The target is the Klebsiella lipoprotein YedD: MMKKIVMAGALLTLAGCVQVDTYEAVVKAPAPAGLEGFWQSKGPQSAMVSPEAIATFIVTKDGDTLDCRQWQRVIAEPGKLMNRDNQVYNVTSSLDIYPIERNGNTLEYDRMTLTRVERLTPECEQAWKKNQTVSTTAQ

We start from this 77-residue minibinder: GGKIYRMRTPPAKNDWELAEAVAEFMREKVGADPLKFDPLPSSDPNIVVFLFKTDRGVFLVRVYLEEEPFLVEIEEL

The predicted pose of the binder on its target:
């Protein structure tokens, strides 16, 4: 941590940050070719964090997503793919906005490198099934 | 118990970001170099518990989720 914290946030509008008004207003984009599937972190998330810390990212063809992170707790956030300025983002229901970069079977997401996998963890599979049930009834 | 340090941290996307915030706080507060966090079981869903190993000792970390920013208690073992 820096030895002094200066509140200068009011003047930090220099970067063109991607913003959305509400989650409901996000126009869901279909998944680009090769993005559909299950993506999972490989190895520890940092030198200090045990291998049990797993990030899973699920993308459907229609652009529905799940951001499922597990370590002490399972924290799963549904989301939508969004295209803006030739960049694909995941927008979570809590309005986190993450750019997505795919290179074959690797994916850069929220400063993590994920790889394509064929099976979900039991925990994220349960969260995914629950999300699909909620999505169906909401329509 | 041992000496208790306290900090506040905003909610995070995942529990390992909470652990990283604790590591940074303790590095600055007492000069402890972080080595490893191990998650511990918690019977209270509103409390996340870690064992935090450092070059300066081992700490029990409790993150209280009921109030934001989260209260974190870091107890030297």
């Amino acid at each position: 941590m820096m030895k002094k914290i200066v509140m200068a946030g009011a003047l930090l509008t220099l970067a063109g940050c991607v913003q959305v008004d509400t989650y409901e207003a996000v126009v869901k984009a279909p998944a680009p070719a090769g993005l559909e599937g299950f993506w999972q972190s490989k190895g520890p998330q940092s030198a200090m964090v045990s291998p049990e810390a797993i990030a899973t990212f699920i993308v459907t063809k229609d652009g529905d997503t799940l951001d499922c992170r597990q370590w002490q707790r399972v924290i799963a956030e549904p989301g939508k793919l969004m295209n803006r300025d030739n960049q694909v983002y995941n927008v979570t229901s809590s309005l986190d906005i993450y750019p997505i970069e795919r290179n074959g079977n690797t994916l850069e997401y929220d400063r993590m490198t994920l790889t394509r996998v064929e099976r979900l963890t039991p925990e994220c599979e349960q969260a995914w099934k629950k999300n699909q049930t909620v999505s169906t009834t909401a329509q | 118990g041992g000496k208790i340090y306290r900090m506040r941290t905003p909610p995070a996307k995942n529990d390992w970001e909470l652990a990283e915030a604790v590591a940074e706080f303790m590095r600055e507060k007492v000069g402890a170099d972080p080595l490893k966090f191990d998650p511990l079981p918690s019977s209270d869903p509103n409390i996340v518990v870690f064992l935090f190993k450092t070059d300066r000792g081992v700490f029990l970390v409790r993150v209280y989720l009921e109030e934001e920013p989260f209260l974190v208690e870091i107890e030297e073992l």

Let's look at the site. One stretch of YedD, from Gln45 to Ala55, offers mostly uncharged side chains, Met48 among them. Another presents Arg69, Trp71, Gln72 and Arg73, and the acidic Asp96 lies nearby. The binder meets this surface with its first helix, its second and third strands and several loops. Every structure and binding effect you'll see is computed, and none has been measured in a laboratory. Each design is made from, and compared with, the best so far, which I'll call the parent sequence. Replacements are always in the binder.

## Design 1

We begin with Ala19Arg/Glu24Leu/Leu35Arg. Ala19, in the helix, rests against target Trp71, Glu24 has no lasting contact, and Leu35, in the second strand, grazes target Ala47 and Met48. Predicted affinity stands far below that of the parent sequence, and no reliable complex emerges. Arginine may be too large for the space beside Trp71, though any of the three replacements could be responsible.

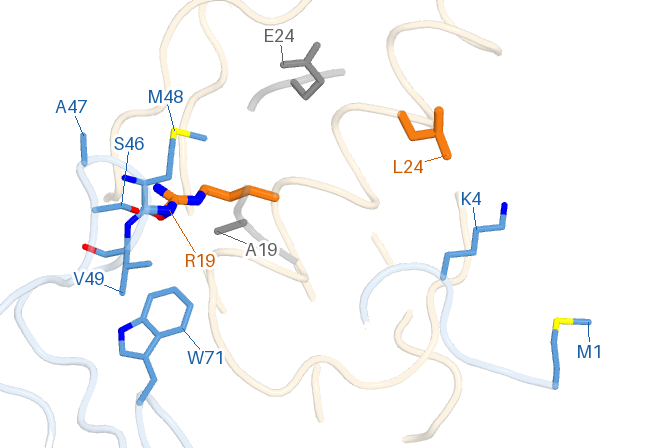
Ala19Arg/Glu24Leu near target Ser46, Met48 and Trp71, with old side chains gray, new ones orange and target residues blue. In every panel, a dashed line is a polar contact in that particular model; a bond that most other predictions lack is treated as absent in the text.

## Design 2

Next comes Trp16Phe/Leu35Val/Pro41His. Helix residue Trp16 lies against target Gln45, Val49, Ala53, Ile54, Arg69 and Trp71, while Leu35 and Pro41 only skim YedD. For this variant, the computed strength of binding shrinks sharply, and its placement is uncertain. I suspect phenylalanine cannot span the surface that tryptophan covers, but that replacement isn't tested alone.

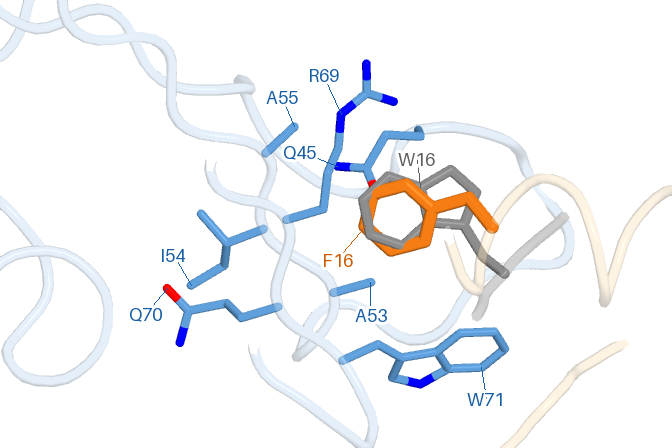
Trp16Phe among target Gln45, Ala53, Ile54, Arg69 and Trp71.

## Design 3

Pro39Ile changes a single second-strand residue, which sits against target Trp71 and Gln72. Note that it greatly weakens predicted affinity, leaving no dependable bound arrangement. Isoleucine is also nonpolar, so proline's compact ring or its restraint on the backbone probably matters here.

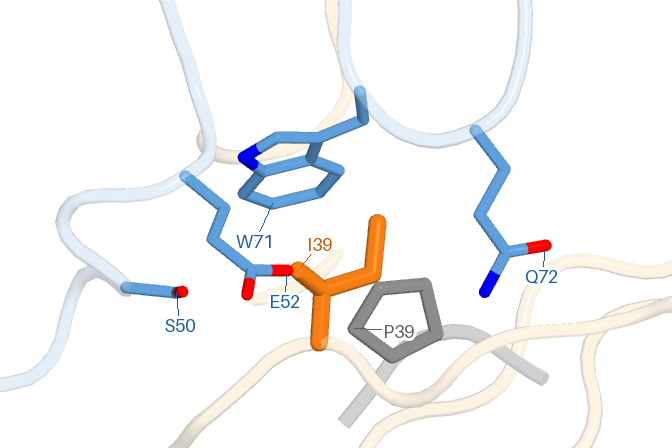
Pro39Ile beside target Trp71 and Gln72.

## Design 4

Pro39Leu/Val49Tyr replaces the same proline along with the binder's Val49, a third-strand residue that brushes target Gln72. The prediction is much weaker binding than for the parent sequence. The new contacts cannot be assigned, but given the previous design, losing proline may be explanation enough.

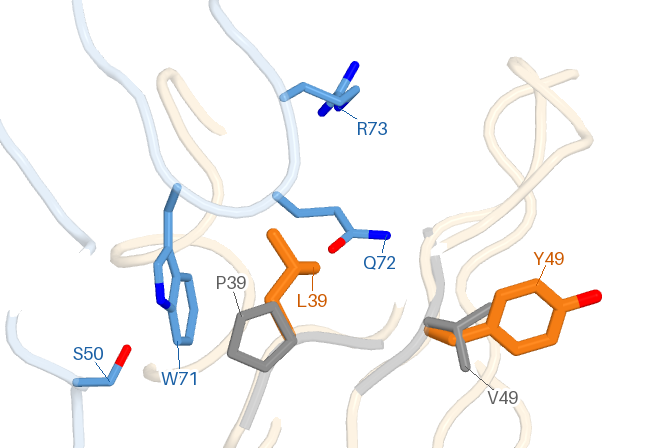
Pro39Leu/Val49Tyr, overlaid on the parent's pose, near target Trp71, Gln72 and Arg73.

## Design 5

Now take Lys13Tyr/Lys36Val/Phe37Val. Loop residue Lys13 forms a salt bridge with target Asp96. In the second strand, Lys36 grazes target Met48, Val49 and Ser50, while Phe37 presses on target Met48 and Trp71 and shares a backbone hydrogen bond with Met48. Predicted affinity stands above that of the parent sequence, so this design takes its place.

Val37 keeps phenylalanine's contacts, Val36 hardly reaches YedD, and Tyr13 trades the salt bridge for a backbone hydrogen bond with target Arg73. Neighbours shift too, with binder Asn14 moving from target Arg69 to Ile75. Valine may fit more comfortably at position 37, but we can't divide the credit.

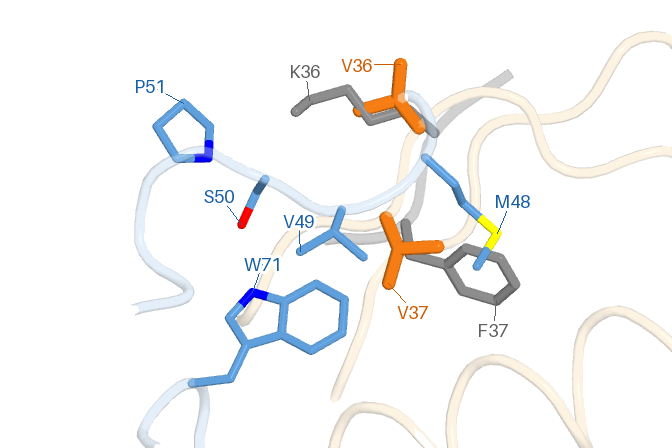
Lys36Val/Phe37Val alongside target Met48, Val49, Ser50 and Trp71.

## Design 6

Val37Ala further trims the side chain that meets target Met48 and Trp71. For this variant, the modelled strength of binding shrinks. Alanine retains the backbone hydrogen bond and the Trp71 contact but loses the packing against Met48, which suggests it is too short.

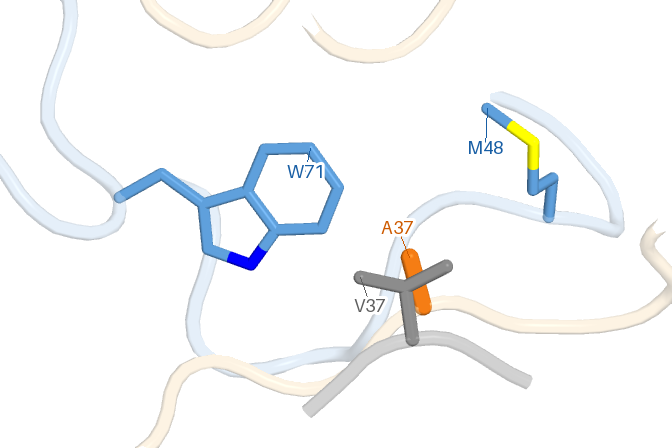
Val37Ala next to target Met48 and Trp71.

## Design 7

Leu18Trp enlarges a helix residue that only brushes target Arg73. This is expected to weaken affinity severely, and the binder has no convincing position on YedD. So slight a contact doesn't explain the loss, although the bulky ring might disturb the binder's own packing.

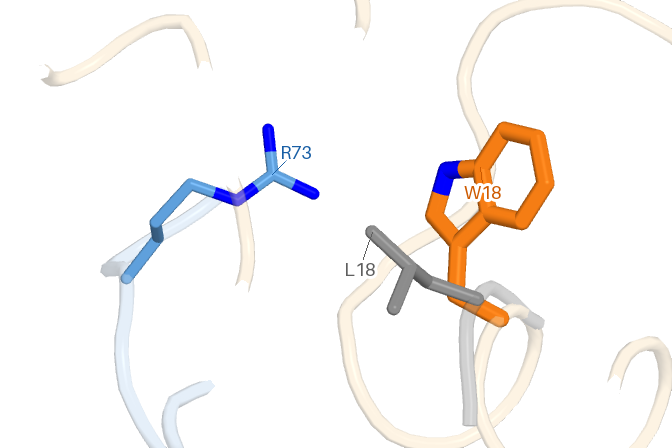
Leu18Trp near target Arg73.

## Design 8

With Pro39Tyr we return to the proline, which in this parent touches target Glu52, Trp71 and Gln72. The computed verdict is greatly weakened binding, with no trustworthy complex. An aromatic ring apparently supplies proline's shape and rigidity no better than a branched chain does.

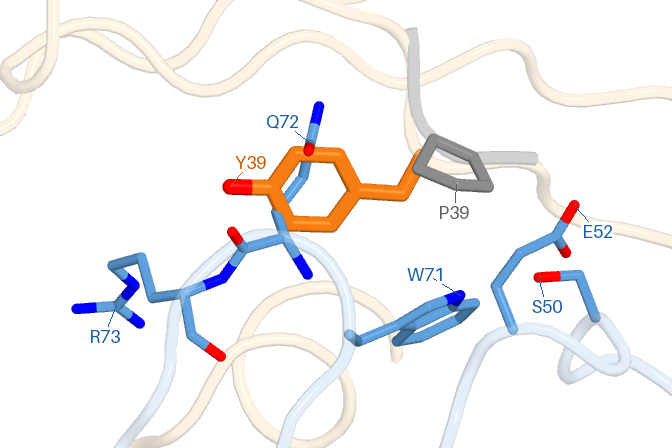
Pro39Tyr, overlaid on the parent's pose, near target Glu52, Trp71 and Gln72.

## Design 9

Val49Asn alters a third-strand residue whose backbone now hydrogen-bonds to target Gln72. Predicted affinity afterwards stands far below that of the parent sequence, and the bound geometry is unresolved. A backbone bond doesn't itself require valine, so the cause may be indirect: asparagine is polar and generally less suited to strands.

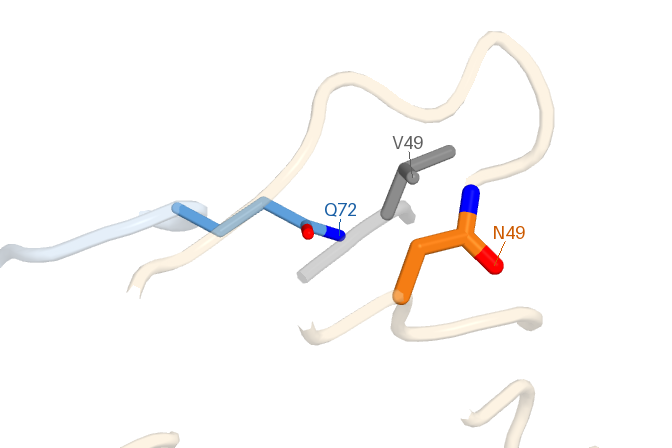
Val49Asn beside target Gln72.

## Design 10

Consider Trp16Met/Leu40Trp/Phe70Gln. Here Trp16 contacts target Ala53, Ile54, Arg69 and Gln70. Loop residue Leu40 makes a backbone hydrogen bond to target Gln72, and Phe70, in the fifth strand, grazes target Arg73. For this variant, the predicted strength of binding shrinks.

Met16 settles against target Gln45 and Val49 instead, Trp40 keeps the backbone bond, and Gln70 has no stable partner. Losing the broad ring at position 16 is a plausible cause, though the other replacements may contribute.

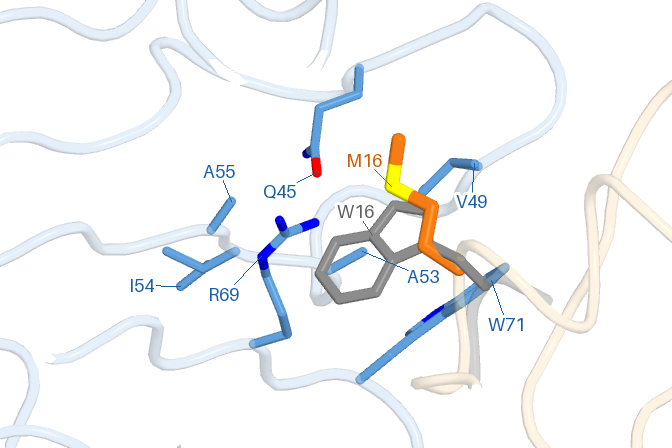
Trp16Met among target Gln45, Val49, Ala53, Ile54 and Arg69.

## Design 11

Asp15Gln stands alone. Asp15, in the helix, lies against target Trp71, hydrogen-bonds to the backbone of Gln72 and Arg73, and forms a salt bridge with Arg73. Notice that the replacement drastically weakens computed affinity, and no credible complex remains. Glutamine is neutral and longer, so it probably sacrifices both charge pairing and hydrogen-bond geometry.

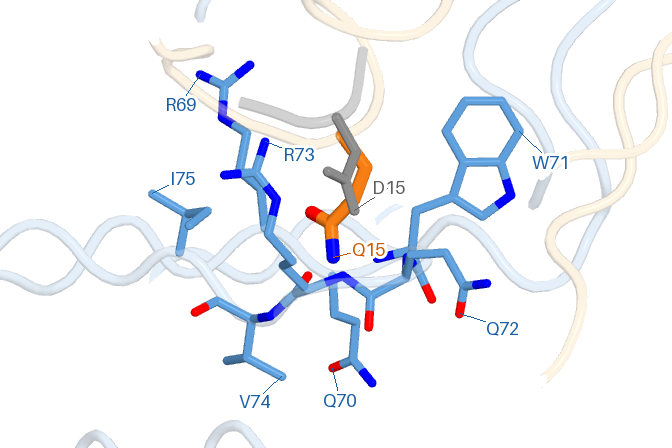
Asp15Gln, overlaid on the parent's pose, by target Trp71, Gln72 and Arg73.

## Design 12

Asn14Phe/Asp15Phe/Glu20His changes that aspartate again, along with loop residue Asn14, which leans on target Ile75, and helix residue Glu20, which skims target Met48. Binding is predicted to be far weaker than for the parent sequence, with no clear docking arrangement. Phenylalanine cannot make aspartate's polar contacts, which may account for much of the loss.

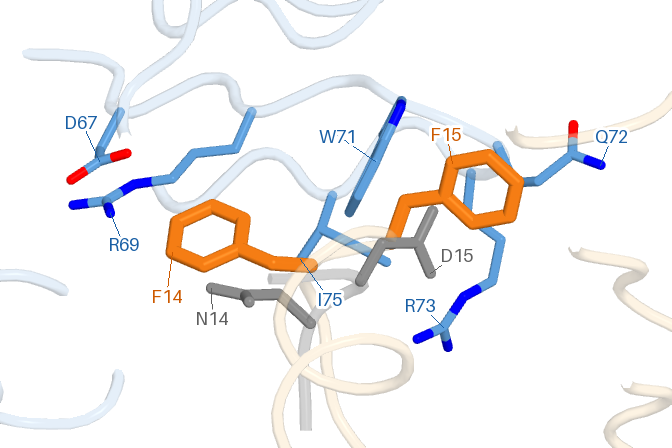
Asn14Phe/Asp15Phe, overlaid on the parent's pose, near target Arg69, Arg73 and Ile75.

## Design 13

Asp15Ser/Leu35Ile puts a small polar residue where aspartate pairs with target Arg73, and alters a leucine that scarcely meets target Ala47 and Met48. Modelled affinity stands far below that of the parent sequence, and the contacts are uncertain. Serine probably lacks the necessary reach and charge, although Ile35 could share the blame.

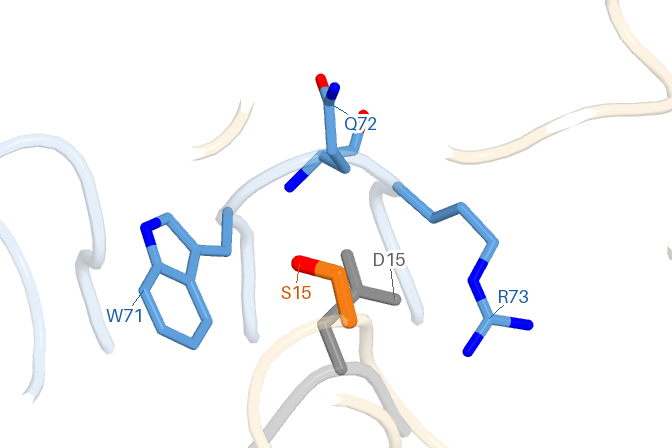
Asp15Ser, overlaid on the parent's pose, beside target Trp71, Gln72 and Arg73.

## Design 14

Now we have Asn14Ser/Val36Lys. Asn14 rests on target Ile75, and Val36, which returns to its starting lysine, grazes target Met48. For this variant, the predicted strength of binding grows, and it becomes the parent sequence.

Ser14 lies against target Arg69, while Lys36 stays peripheral. Binder Tyr13 leaves target Arg73 to hydrogen-bond with Asp96, binder Trp16 exchanges target Gln70 for Val49, and binder Asp15 loses its bond to the target's Gln72 backbone. The smaller serine may let the loop settle differently, but the two replacements aren't separated.

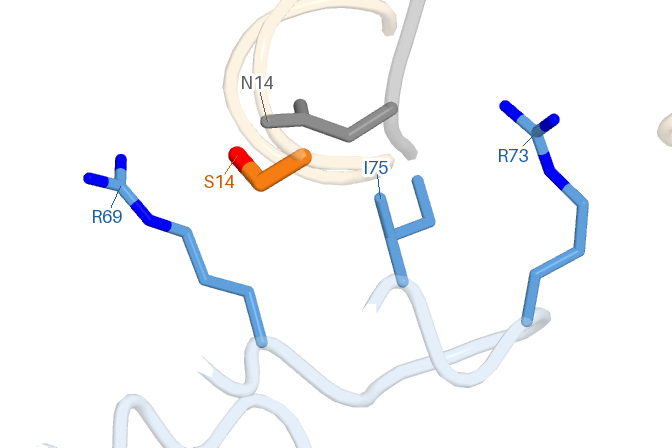
Asn14Ser near target Arg69, Arg73 and Ile75.

## Design 15

Ala23Tyr/Pro39Val/Phe50Asp involves three packing residues. Ala23, in the helix, meets target Met48, Pro39 meets target Trp71 and Gln72, and Phe50, in the third strand, also meets Trp71. Together the replacements greatly weaken expected affinity, and the binder cannot be placed reliably. Crowding at Met48, losing proline and putting a charge against Trp71 are all possible causes.

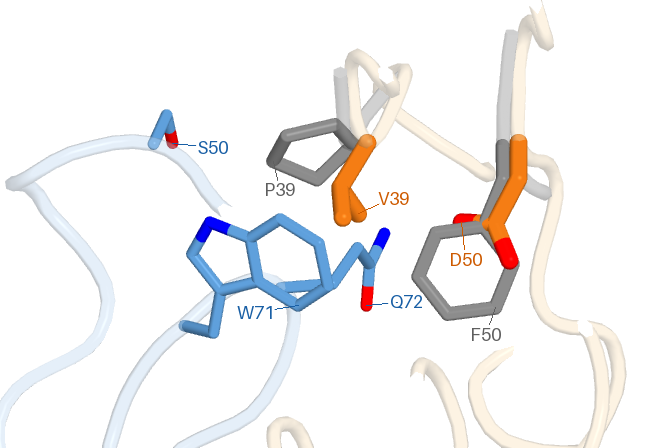
Pro39Val/Phe50Asp, overlaid on the parent's pose, by target Ser50, Trp71 and Gln72.

## Design 16

Tyr13Lys restores the starting residue where tyrosine touches and hydrogen-bonds to target Asp96. The computed verdict is improved binding, making this the new parent sequence. Lys13 still lies against Asp96 and now forms a salt bridge with it. With no other replacement involved, charge pairing is the likely reason.

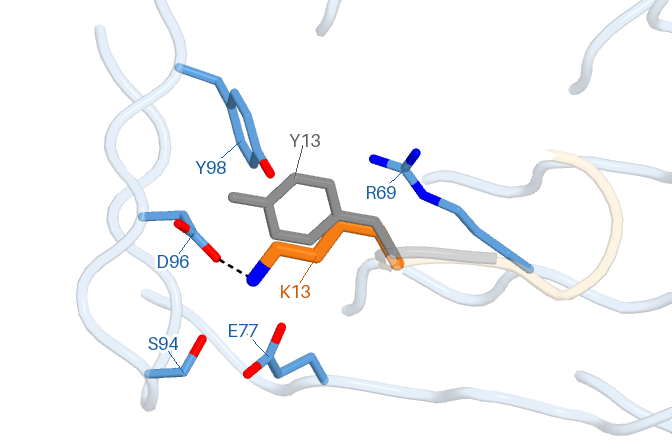
Tyr13Lys near target Glu77, Asp96 and Tyr98.

## Design 17

Asp15Asn/Ser42Asp neutralizes the partner of target Arg73 and adds a charge at a loop position that brushes target Gln72. Predicted affinity stands below that of the parent sequence. Asn15 hydrogen-bonds to target Gln72, Arg73 and the Trp71 backbone, but the salt bridge is gone, and Asp42 makes no lasting contact. Keeping aspartate's shape may explain why the loss is milder than in the other designs that change position 15.

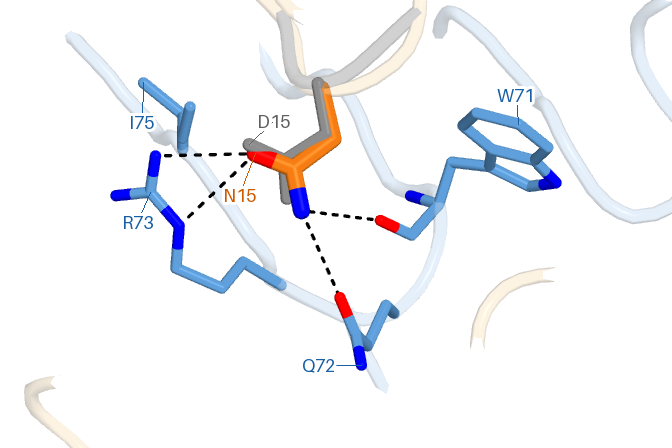
Asp15Asn beside target Trp71, Gln72 and Arg73.

## Design 18

In Leu18Phe/Leu40Asp, the helix leucine grazes target Arg73 and the loop leucine makes a backbone hydrogen bond to target Gln72. The computed strength of binding shrinks greatly. Phe18 remains marginal, Asp40 loses the hydrogen bond, and binder Val48 loses its contact with Gln72. Aspartate may displace the loop, but since Leu18Trp also fares badly, the ring at position 18 could matter too.

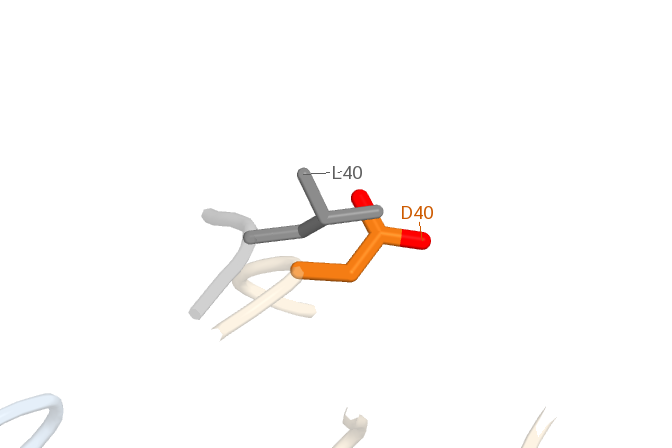
Leu40Asp, with no target residue close enough to be drawn.

## What YedD asks of a binder

The best sequence overall is that of design 16: GGKIYRMRTPPAKSDWELAEAVAEFMREKVGADPLKVDPLPSSDPNIVVFLFKTDRGVFLVRVYLEEEPFLVEIEEL

Its interface is modelled with confidence, and it is predicted to bind far better than our starting sequence. With both lysines restored, the only difference is Asn14Ser/Phe37Val, and neither replacement is tested alone.

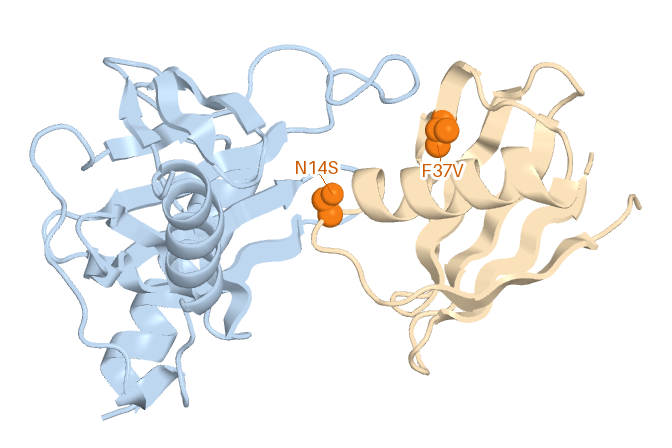
The whole final complex, with YedD pale blue, the binder pale orange and the Asn14Ser/Phe37Val side chains as orange spheres.

So what do the predictions favor? They favor complementary charges, with binder Asp15 pairing with target Arg73 and bonding to its backbone, and binder Lys13 pairing with target Asp96. Binder Glu17 also pairs with target Arg69, though it sits near the like-charged Asp110 and is never varied. They favor a broad tryptophan at binder position 16, spanning target Ala53, Ile54, Arg69 and Trp71, with a small serine nearby at 14.

Around target Met48 and Trp71, they favor a nonpolar binder surface made of Ala19, Ala23, Val37, Pro39 and Phe50, with the most direct evidence for proline at 39 and for valine over alanine at 37. Backbone hydrogen bonds from binder positions 37 and 40, to target Met48 and Gln72, complete the fit.

In the binder, the predictions argue against neutralizing Asp15, shrinking Trp16, replacing Pro39 or bringing charge into the nonpolar patch. They also favor keeping leucine at 18 and 40 and valine at 49, so treat even side chains that hardly meet the target with care.